Designing a nanobody against a Neisseria isomerase

The starting design is a 113-residue nanobody set against a mostly helical patch of 5-carboxymethyl-2-hydroxymuconate Delta-isomerase from Neisseria sp. 3986. All structures here are predicted, and every outcome comes from comparing scores of modelled interfaces rather than from measurement.

Target sequence: MPHLMVEISAGLAVDETKLLADLAQALYDSGEFVLGDIKSRLYRADVSLVGTGGGGQDFIAVRLLLLAGRTDAVKQALAQAVLAVLGGLPFDCKPQYSVEVVELSPLYRKA

Starting nanobody: QVQLQESGGGLVQAGGSLRLSCAASGNTSGINSMGWYRQAPGKEREFVAAIFGSGLTVYADSVKGRFTISRDNAKNTVYLQMNSLKPEDTAVYYCASLNFLYWGQGTQVTVSS

Predicted structure:
């Protein structure tokens, strides 16, 4: 049931569909999720800045929203799986990467 | 209850290798994912590596490419092969089950320059 949310800086050149597919595959390969339940989307900022510096620095920020009940250790391992996919991306100038695992509210519903 | 027993720690020179083992005993039927953590003096315990029940492996950036986690399911044992060791790797290494958080007692790894 996880939601995979990817935010990227305005000028980052990346194959967006392949990035989402690679991330979803890693989550599936963990054995923690049913493949068809993984819903992924990517947002590109219209305007982005890292600090107050000049241009050129990019970022990829990932949030993984999942149901409660897993230990912090499992959630940490899932975050590392996401980081491994990001770390394998072939950039000349490496973006800053971040991953946050967020538990969904007990009021979460789907239809 | 599950008991986790680490072994393989010791003193090694920088650039050397060690292989840590973690044997699980007791009621292991719910133990699918395993991990290694470490704690240096005066620091918080930090993630090193994990292996999911599926076999997928993940690593902290500081050890990627030097450490390899693996598992022998027939022996209920998880291994951490540590190569190209650095003084910064000096710590007590703990084995953990991830799905139900159980900890081993720890094994000391000391890397001299």
């Amino acid at each position: 049931m996880p939601h995979l949310m990817v935010e990227i800086s305005a000028g980052l050149a990346v194959d967006e569909t392949k990035l989402l597919a690679d991330l979803a595959q890693a989550l599936y390969d963990s054995g923690e999720f049913v493949l068809g339940d993984i819903k992924s989307r990517l947002y590109r900022a219209d305007v982005s800045l890292v600090g107050t510096g000049g241009g050129g620095q990019d970022f990829i920020a990932v949030r993984l929203l999942l149901l409660a009940g897993r230990t912090d250790a499992v959630k940490q391992a899932l975050a590392q799986a996401v980081l491994a996919v990001l770390g394998g991306l072939p950039f000349d100038c490496k973006p800053q990467y971040s991953v946050e695992v967020v538990e969904l509210s007990p009021l979460y519903r789907k239809a | 209850q599950v008991q986790l027993q680490e072994s393989g720690g010791g003193l090694v020179q920088a650039g050397g290798s060690l292989r840590l083992s973690c044997a699980a005993s007791g009621n292991t039927s719910g133990i699918n994912s395993m991990g290694w953590y470490r704690q240096a003096p005066g620091k918080e315990r930090e993630f090193v590596a994990a292996i999911f029940g599926s076999g997928l492996t993940v690593y902290a950036d500081s050890v990627k490419g030097r450490f390899t986690i693996s598992r022998d399911n027939a022996k209920n044992t998880v291994y951490l092969q540590m190569n190209s060791l650095k003084p910064e790797d000096t710590a007590v290494y703990y084995c953990a089950s991830l799905n139900f958080l159980y900890w081993g007692q720890g094994t000391q790894v000391t890397v001299s320059s």

Numbering runs sequentially along each chain, not by an antibody scheme. The nanobody's CDR2 supplies much of the interface: F52 lies against target S30, E32, A77 and L78, S54 hydrogen-bonds to the backbone of target D29 and S30, and L56 and V58 add nonpolar contact. In the framework, Y37 hydrogen-bonds to target Q76, and F47 rests on target Q76 and Q80. From CDR3, L98 meets target T71 and A73.

Substitutions are always in the nanobody. Each mutant is built on and compared with the reference, the best design so far.

1. What happens with V58I and L98R, when V58 rests on target A77, Q80 and A81, and L98 touches target A73 and makes a backbone hydrogen bond to T71? Predicted affinity falls sharply. The model cannot place the mutant with confidence. Isoleucine may crowd the helix, or charged arginine may suit the small nonpolar A73 poorly.

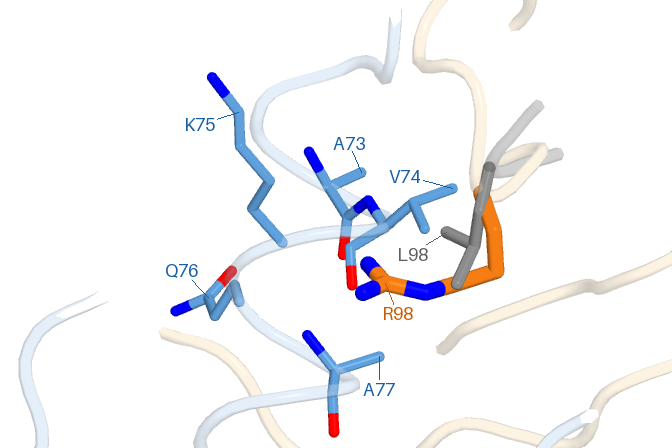
L98R overlaid on the reference pose near target A73, V74 and Q76, with the old side chain gray, the new one orange and the target blue. The close-ups each come from a single predicted structure, whose polar contacts are dashed; a bond that most other predictions lack is treated as absent in the text.

2. How do L56Y and Y59W fare in CDR2, where L56 lies against target D29 and S30 and Y59 only grazes target Q80? The mutant is more likely to bind, by the model, and becomes the reference. Y56 keeps both contacts and reaches target A26, while W59 remains marginal. The ring's wider coverage of the helix is a plausible cause, though the two substitutions are not tested separately.

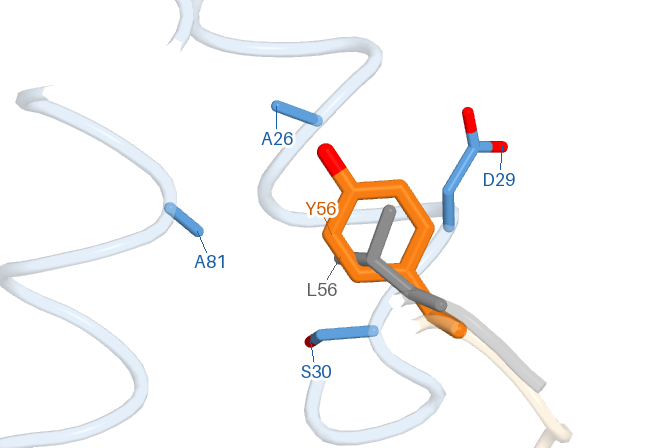
L56Y with target A26, D29, S30 and A81.

3. S33 in CDR1 brushes target E32, and S54 bonds to the backbone of target D29 and S30, so what do S33I and S54G bring? The mutant is far inferior by the score. I33 contacts target E32 and V74, and nanobody N32 and N99 gain hydrogen bonds, but G54 loses the serine's bonds. Nanobody F47, F52 and Y56 also lose contact with target Q76, E32 and S30, respectively. The new contacts apparently cannot replace the original grip.

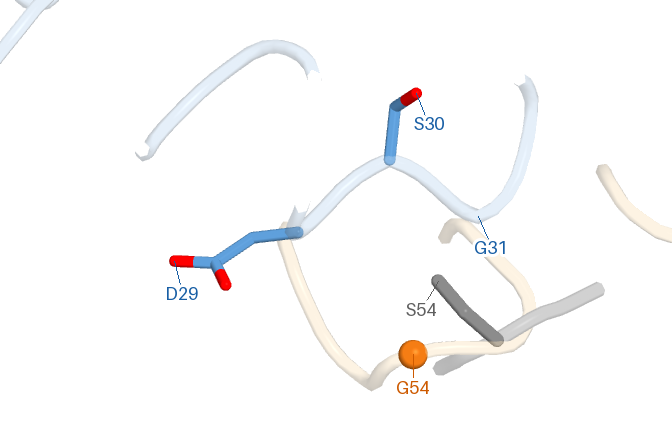
S54G with target D29, S30 and G31.

4. What of F52W and S54D, which replace the ring against target S30, E32, A77 and L78 and the serine bonded to the target backbone? The pair is predicted to be severely damaging. No reliable arrangement emerges. Tryptophan may be too large, and aspartate would put a negative charge near acidic target D29 and E32.

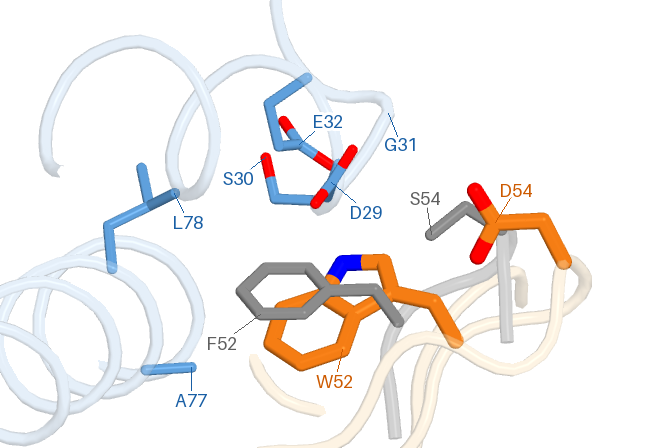
F52W and S54D overlaid on the reference pose near target D29, S30, E32, A77 and L78.

5. Where do F52Q and V58S lead, given that F52 and V58 both touch target A77, with L78 and A81 among their other partners? This mutant is much less likely to bind, by the model. Its position is uncertain. Both replacements are polar, which probably leaves this nonpolar stretch poorly covered.

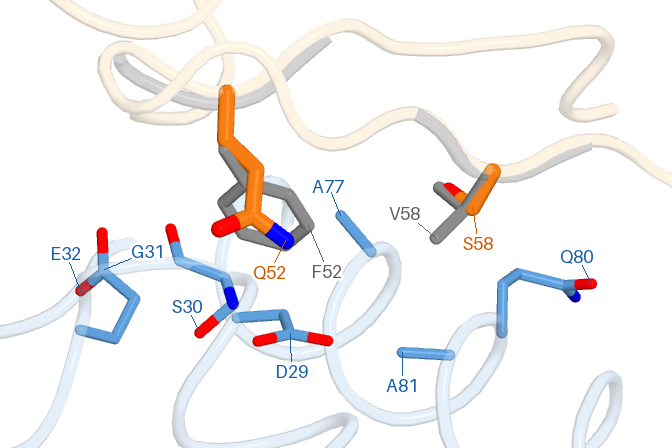
F52Q and V58S overlaid on the reference pose near target S30, E32, A77, Q80 and A81.

6. How does CDR3 respond to L98F and N99D, with L98 at target T71 and A73 and N99 skimming target T71 and V74? The pair is predicted to be tolerated, scoring about level, and the reference stays. F98 keeps the backbone bond and spreads over target A73, V74 and A77, while nanobody Y37 gains packing against target Q76. However, D99 sits near the like charge of target E32, so repulsion may cancel the extra packing.

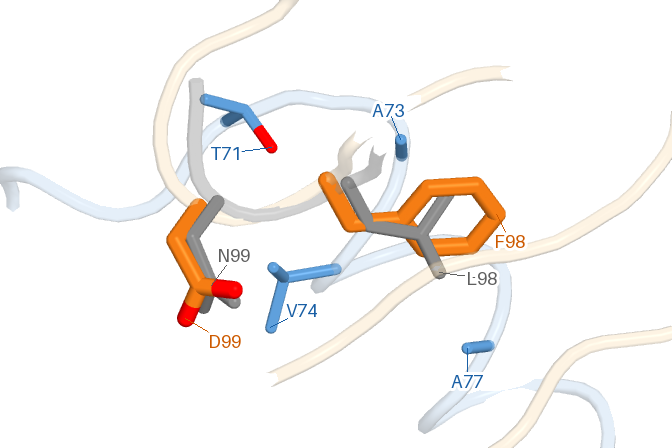
L98F and N99D with target T71, A73, V74 and A77.

7. What does a hydroxyl on each of two rings do, with F52Y beside target A77 and L78 and F100Y at a CDR3 position lacking steady target contact? Predicted affinity drops steeply. The model finds no dependable fit. Since F52 is the ring at the interface, a hydroxyl with no room or partner there is the likelier cause.

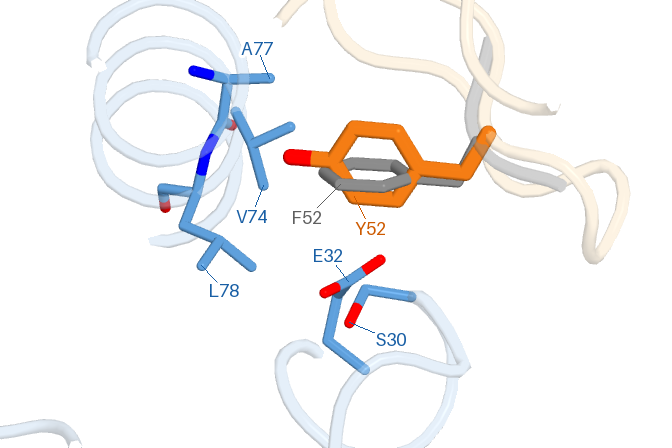
F52Y overlaid on the reference pose near target S30, E32, A77 and L78.

8. What follows from F52T and Y56I, when F52 spans target S30 to L78 across the patch and Y56 covers target A26, D29 and S30? By the score, the result is greatly inferior. The docking is unresolved. Two short, branched side chains probably cover too little of the surface the rings occupied.

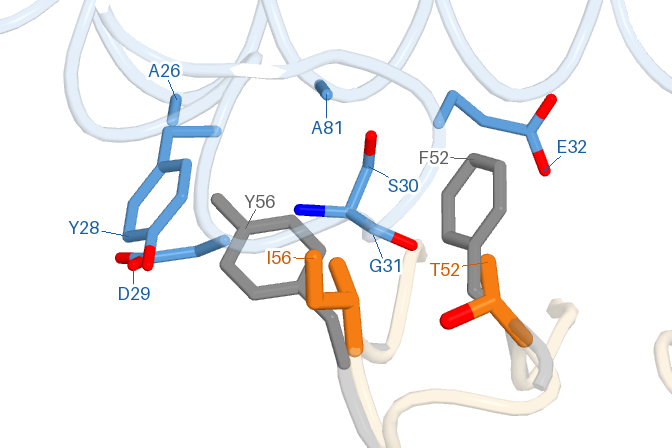
F52T and Y56I overlaid on the reference pose near target A26, D29, S30 and E32.

9. How do Y56F and V58I compare, one removing a hydroxyl near target A26 and D29, the other adding a carbon against target A77, Q80 and A81? They are predicted to be highly damaging. No trustworthy complex results. V58I also appears in the first mutant, hinting at limited room there, though the lost hydroxyl may matter too.

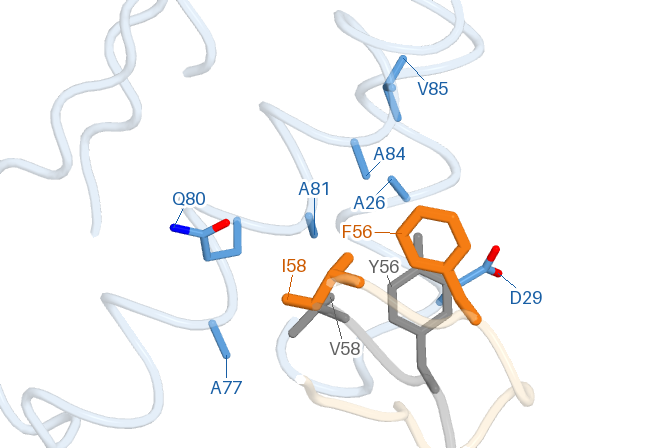
Y56F and V58I with target A26, D29, A77, Q80 and A81.

10. What about F52P and Y56R, replacing the two rings that share target S30 and reach L78 and A26, respectively? The model rates binding as far less likely. It settles on no clear orientation. Arginine could in principle pair with target D29, but proline removes the central ring and may distort CDR2.

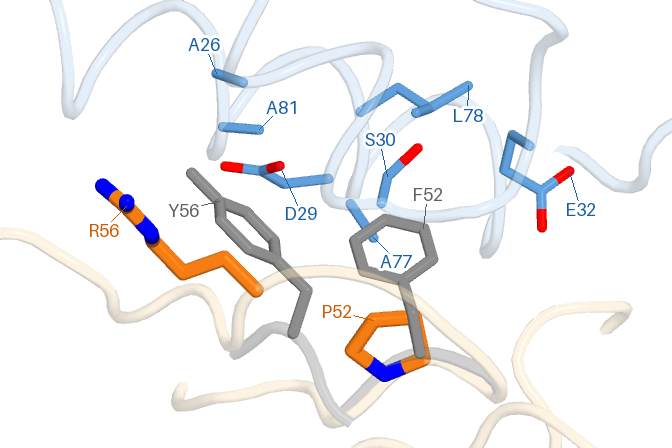
F52P and Y56R overlaid on the reference pose near target A26, D29, S30, A77 and L78.

11. S54 bonds to the backbone of target D29 and S30, and L101 in CDR3 lightly touches target A73, so what comes of S54P and L101K? Predicted affinity falls a long way. The placement is unreliable. Proline cannot donate a hydrogen bond, which probably costs this anchor, although the lysine may contribute.

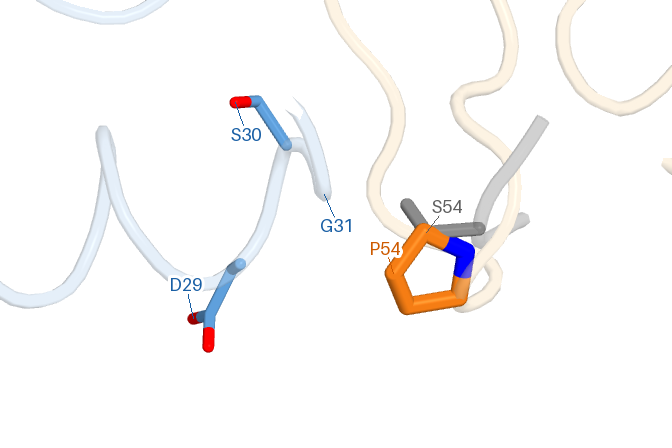
S54P with target D29, S30 and G31.

12. How do F52N and L101V perform, shrinking the ring against target A77 and L78 and the leucine at the edge of target A73? The mutant is markedly inferior by the score. Its contacts cannot be assigned with confidence. Small, polar asparagine seems the greater liability, since L101 has little contact to lose.

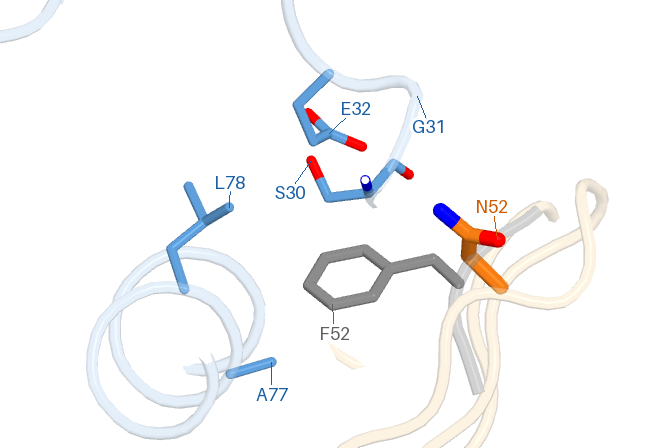
F52N overlaid on the reference pose near target S30, E32, A77 and L78.

13. What do the larger side chains of Y56W and L98Y do, where Y56 covers target A26, D29 and S30 and L98 meets target T71 and A73? The prediction is of heavy damage. No convincing binding mode appears. Phenylalanine is accommodated at 98, so size alone is a weak explanation there; the added hydroxyl or the bulk of W56 may be responsible.

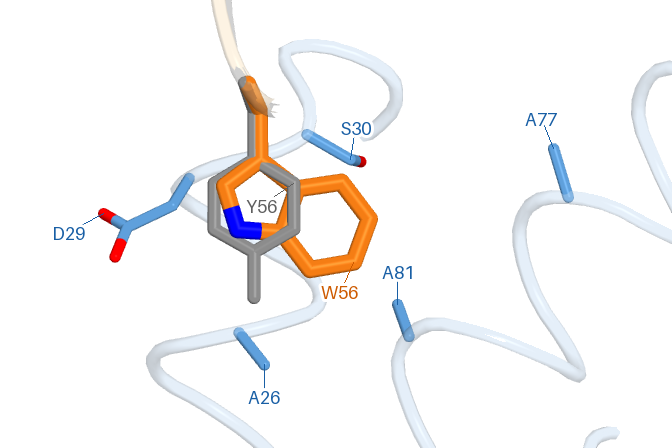
Y56W overlaid on the reference pose near target A26, D29, S30 and A81.

14. What about A50I in CDR2 and N99S, when A50 only just reaches target A77 and N99 skims target T71 and V74? Binding becomes much less likely, by the model. The complex is poorly defined. Such light contacts do not explain the loss, though isoleucine might crowd the interface.

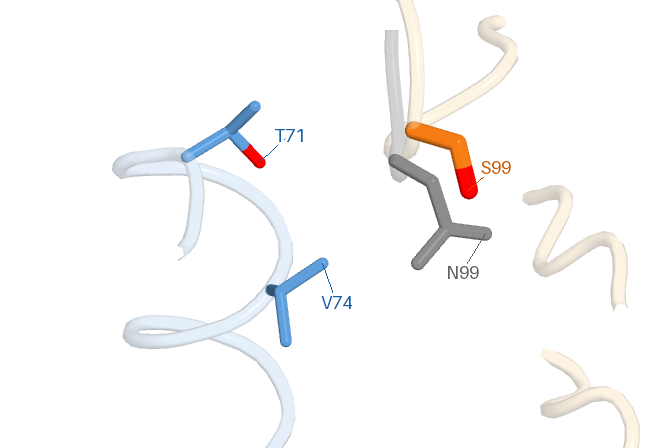
N99S overlaid on the reference pose near target T71 and V74.

15. Where do S33N and S54T take the design, with S33 brushing target E32 and S54 bonded to the backbone of target D29 and S30? The pair is predicted to be advantageous, and this mutant becomes the reference. N33 hydrogen-bonds to target E32. T54 keeps the bond to D29 and trades the one to S30 for packing. Asparagine's longer reach and threonine's added methyl could each help.

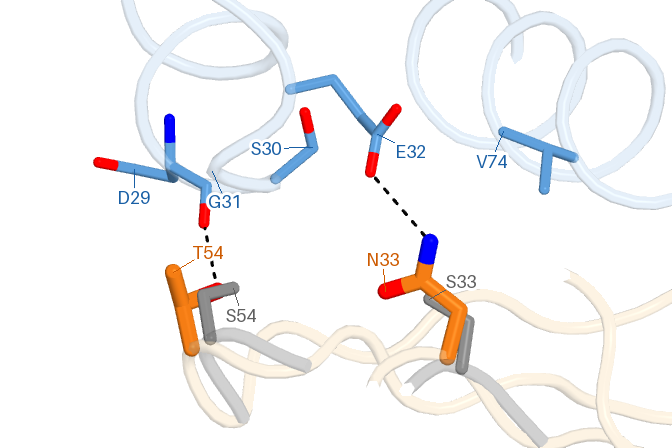
S33N and S54T with target D29, S30 and E32.

16. What results from Y56R and L98N, replacing the ring over target A26, D29 and S30 and the leucine at target T71 and A73? Predicted affinity declines greatly. The model is unsure where the nanobody sits. Both substitutions give up nonpolar surface, and any attraction between arginine and target D29 seems insufficient to compensate.

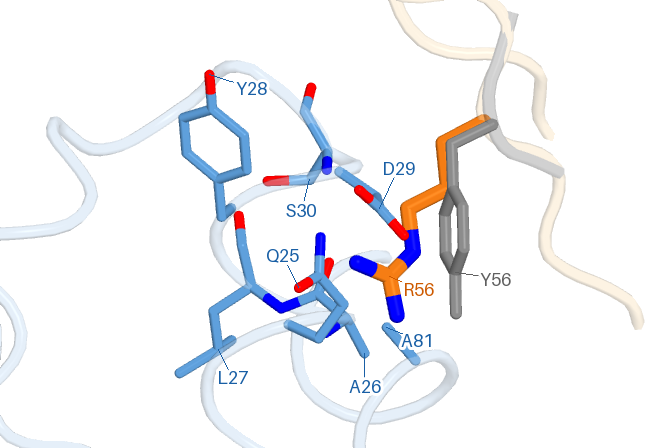
Y56R overlaid on the reference pose near target A26, D29, S30 and A81.

The best design overall is mutant 15, carrying S33N, S54T, L56Y and Y59W. It is superior to the start by the score, and its interface is confidently predicted.

Final nanobody: QVQLQESGGGLVQAGGSLRLSCAASGNTSGINNMGWYRQAPGKEREFVAAIFGTGYTVWADSVKGRFTISRDNAKNTVYLQMNSLKPEDTAVYYCASLNFLYWGQGTQVTVSS

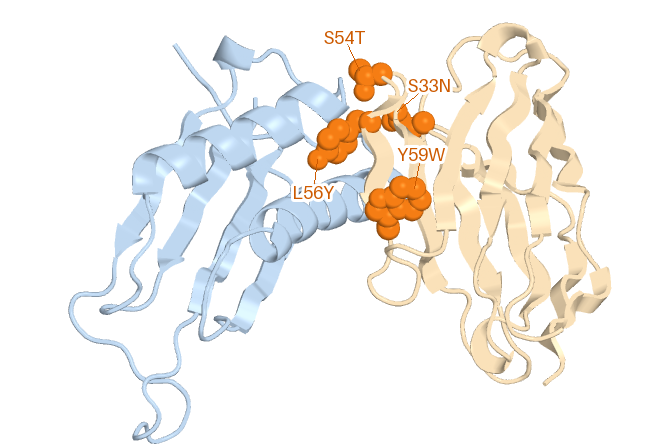
The final complex, with the target pale blue, the nanobody pale orange and side chains that differ from the start as orange spheres.

Because every mutant carries two substitutions, preferences at single positions are inferences. The predictions favor a closely fitted nonpolar core on the nanobody: phenylalanine at 52 against target A77 and L78, valine at 58 against A77 and A81, and tyrosine at 56 over A26, D29 and S30. Leucine or phenylalanine suits 98, beside target A73, with framework Y37 and F47 retained at target Q76 and Q80.

Around that core, they favor neutral hydrogen-bond donors: threonine or serine at 54 for the backbone of target D29, and asparagine at 33 for target E32. They argue against replacing F52, resizing V58, losing the hydroxyl at 54, putting polar or charged side chains at 98, or bringing negative charge near target D29 and E32.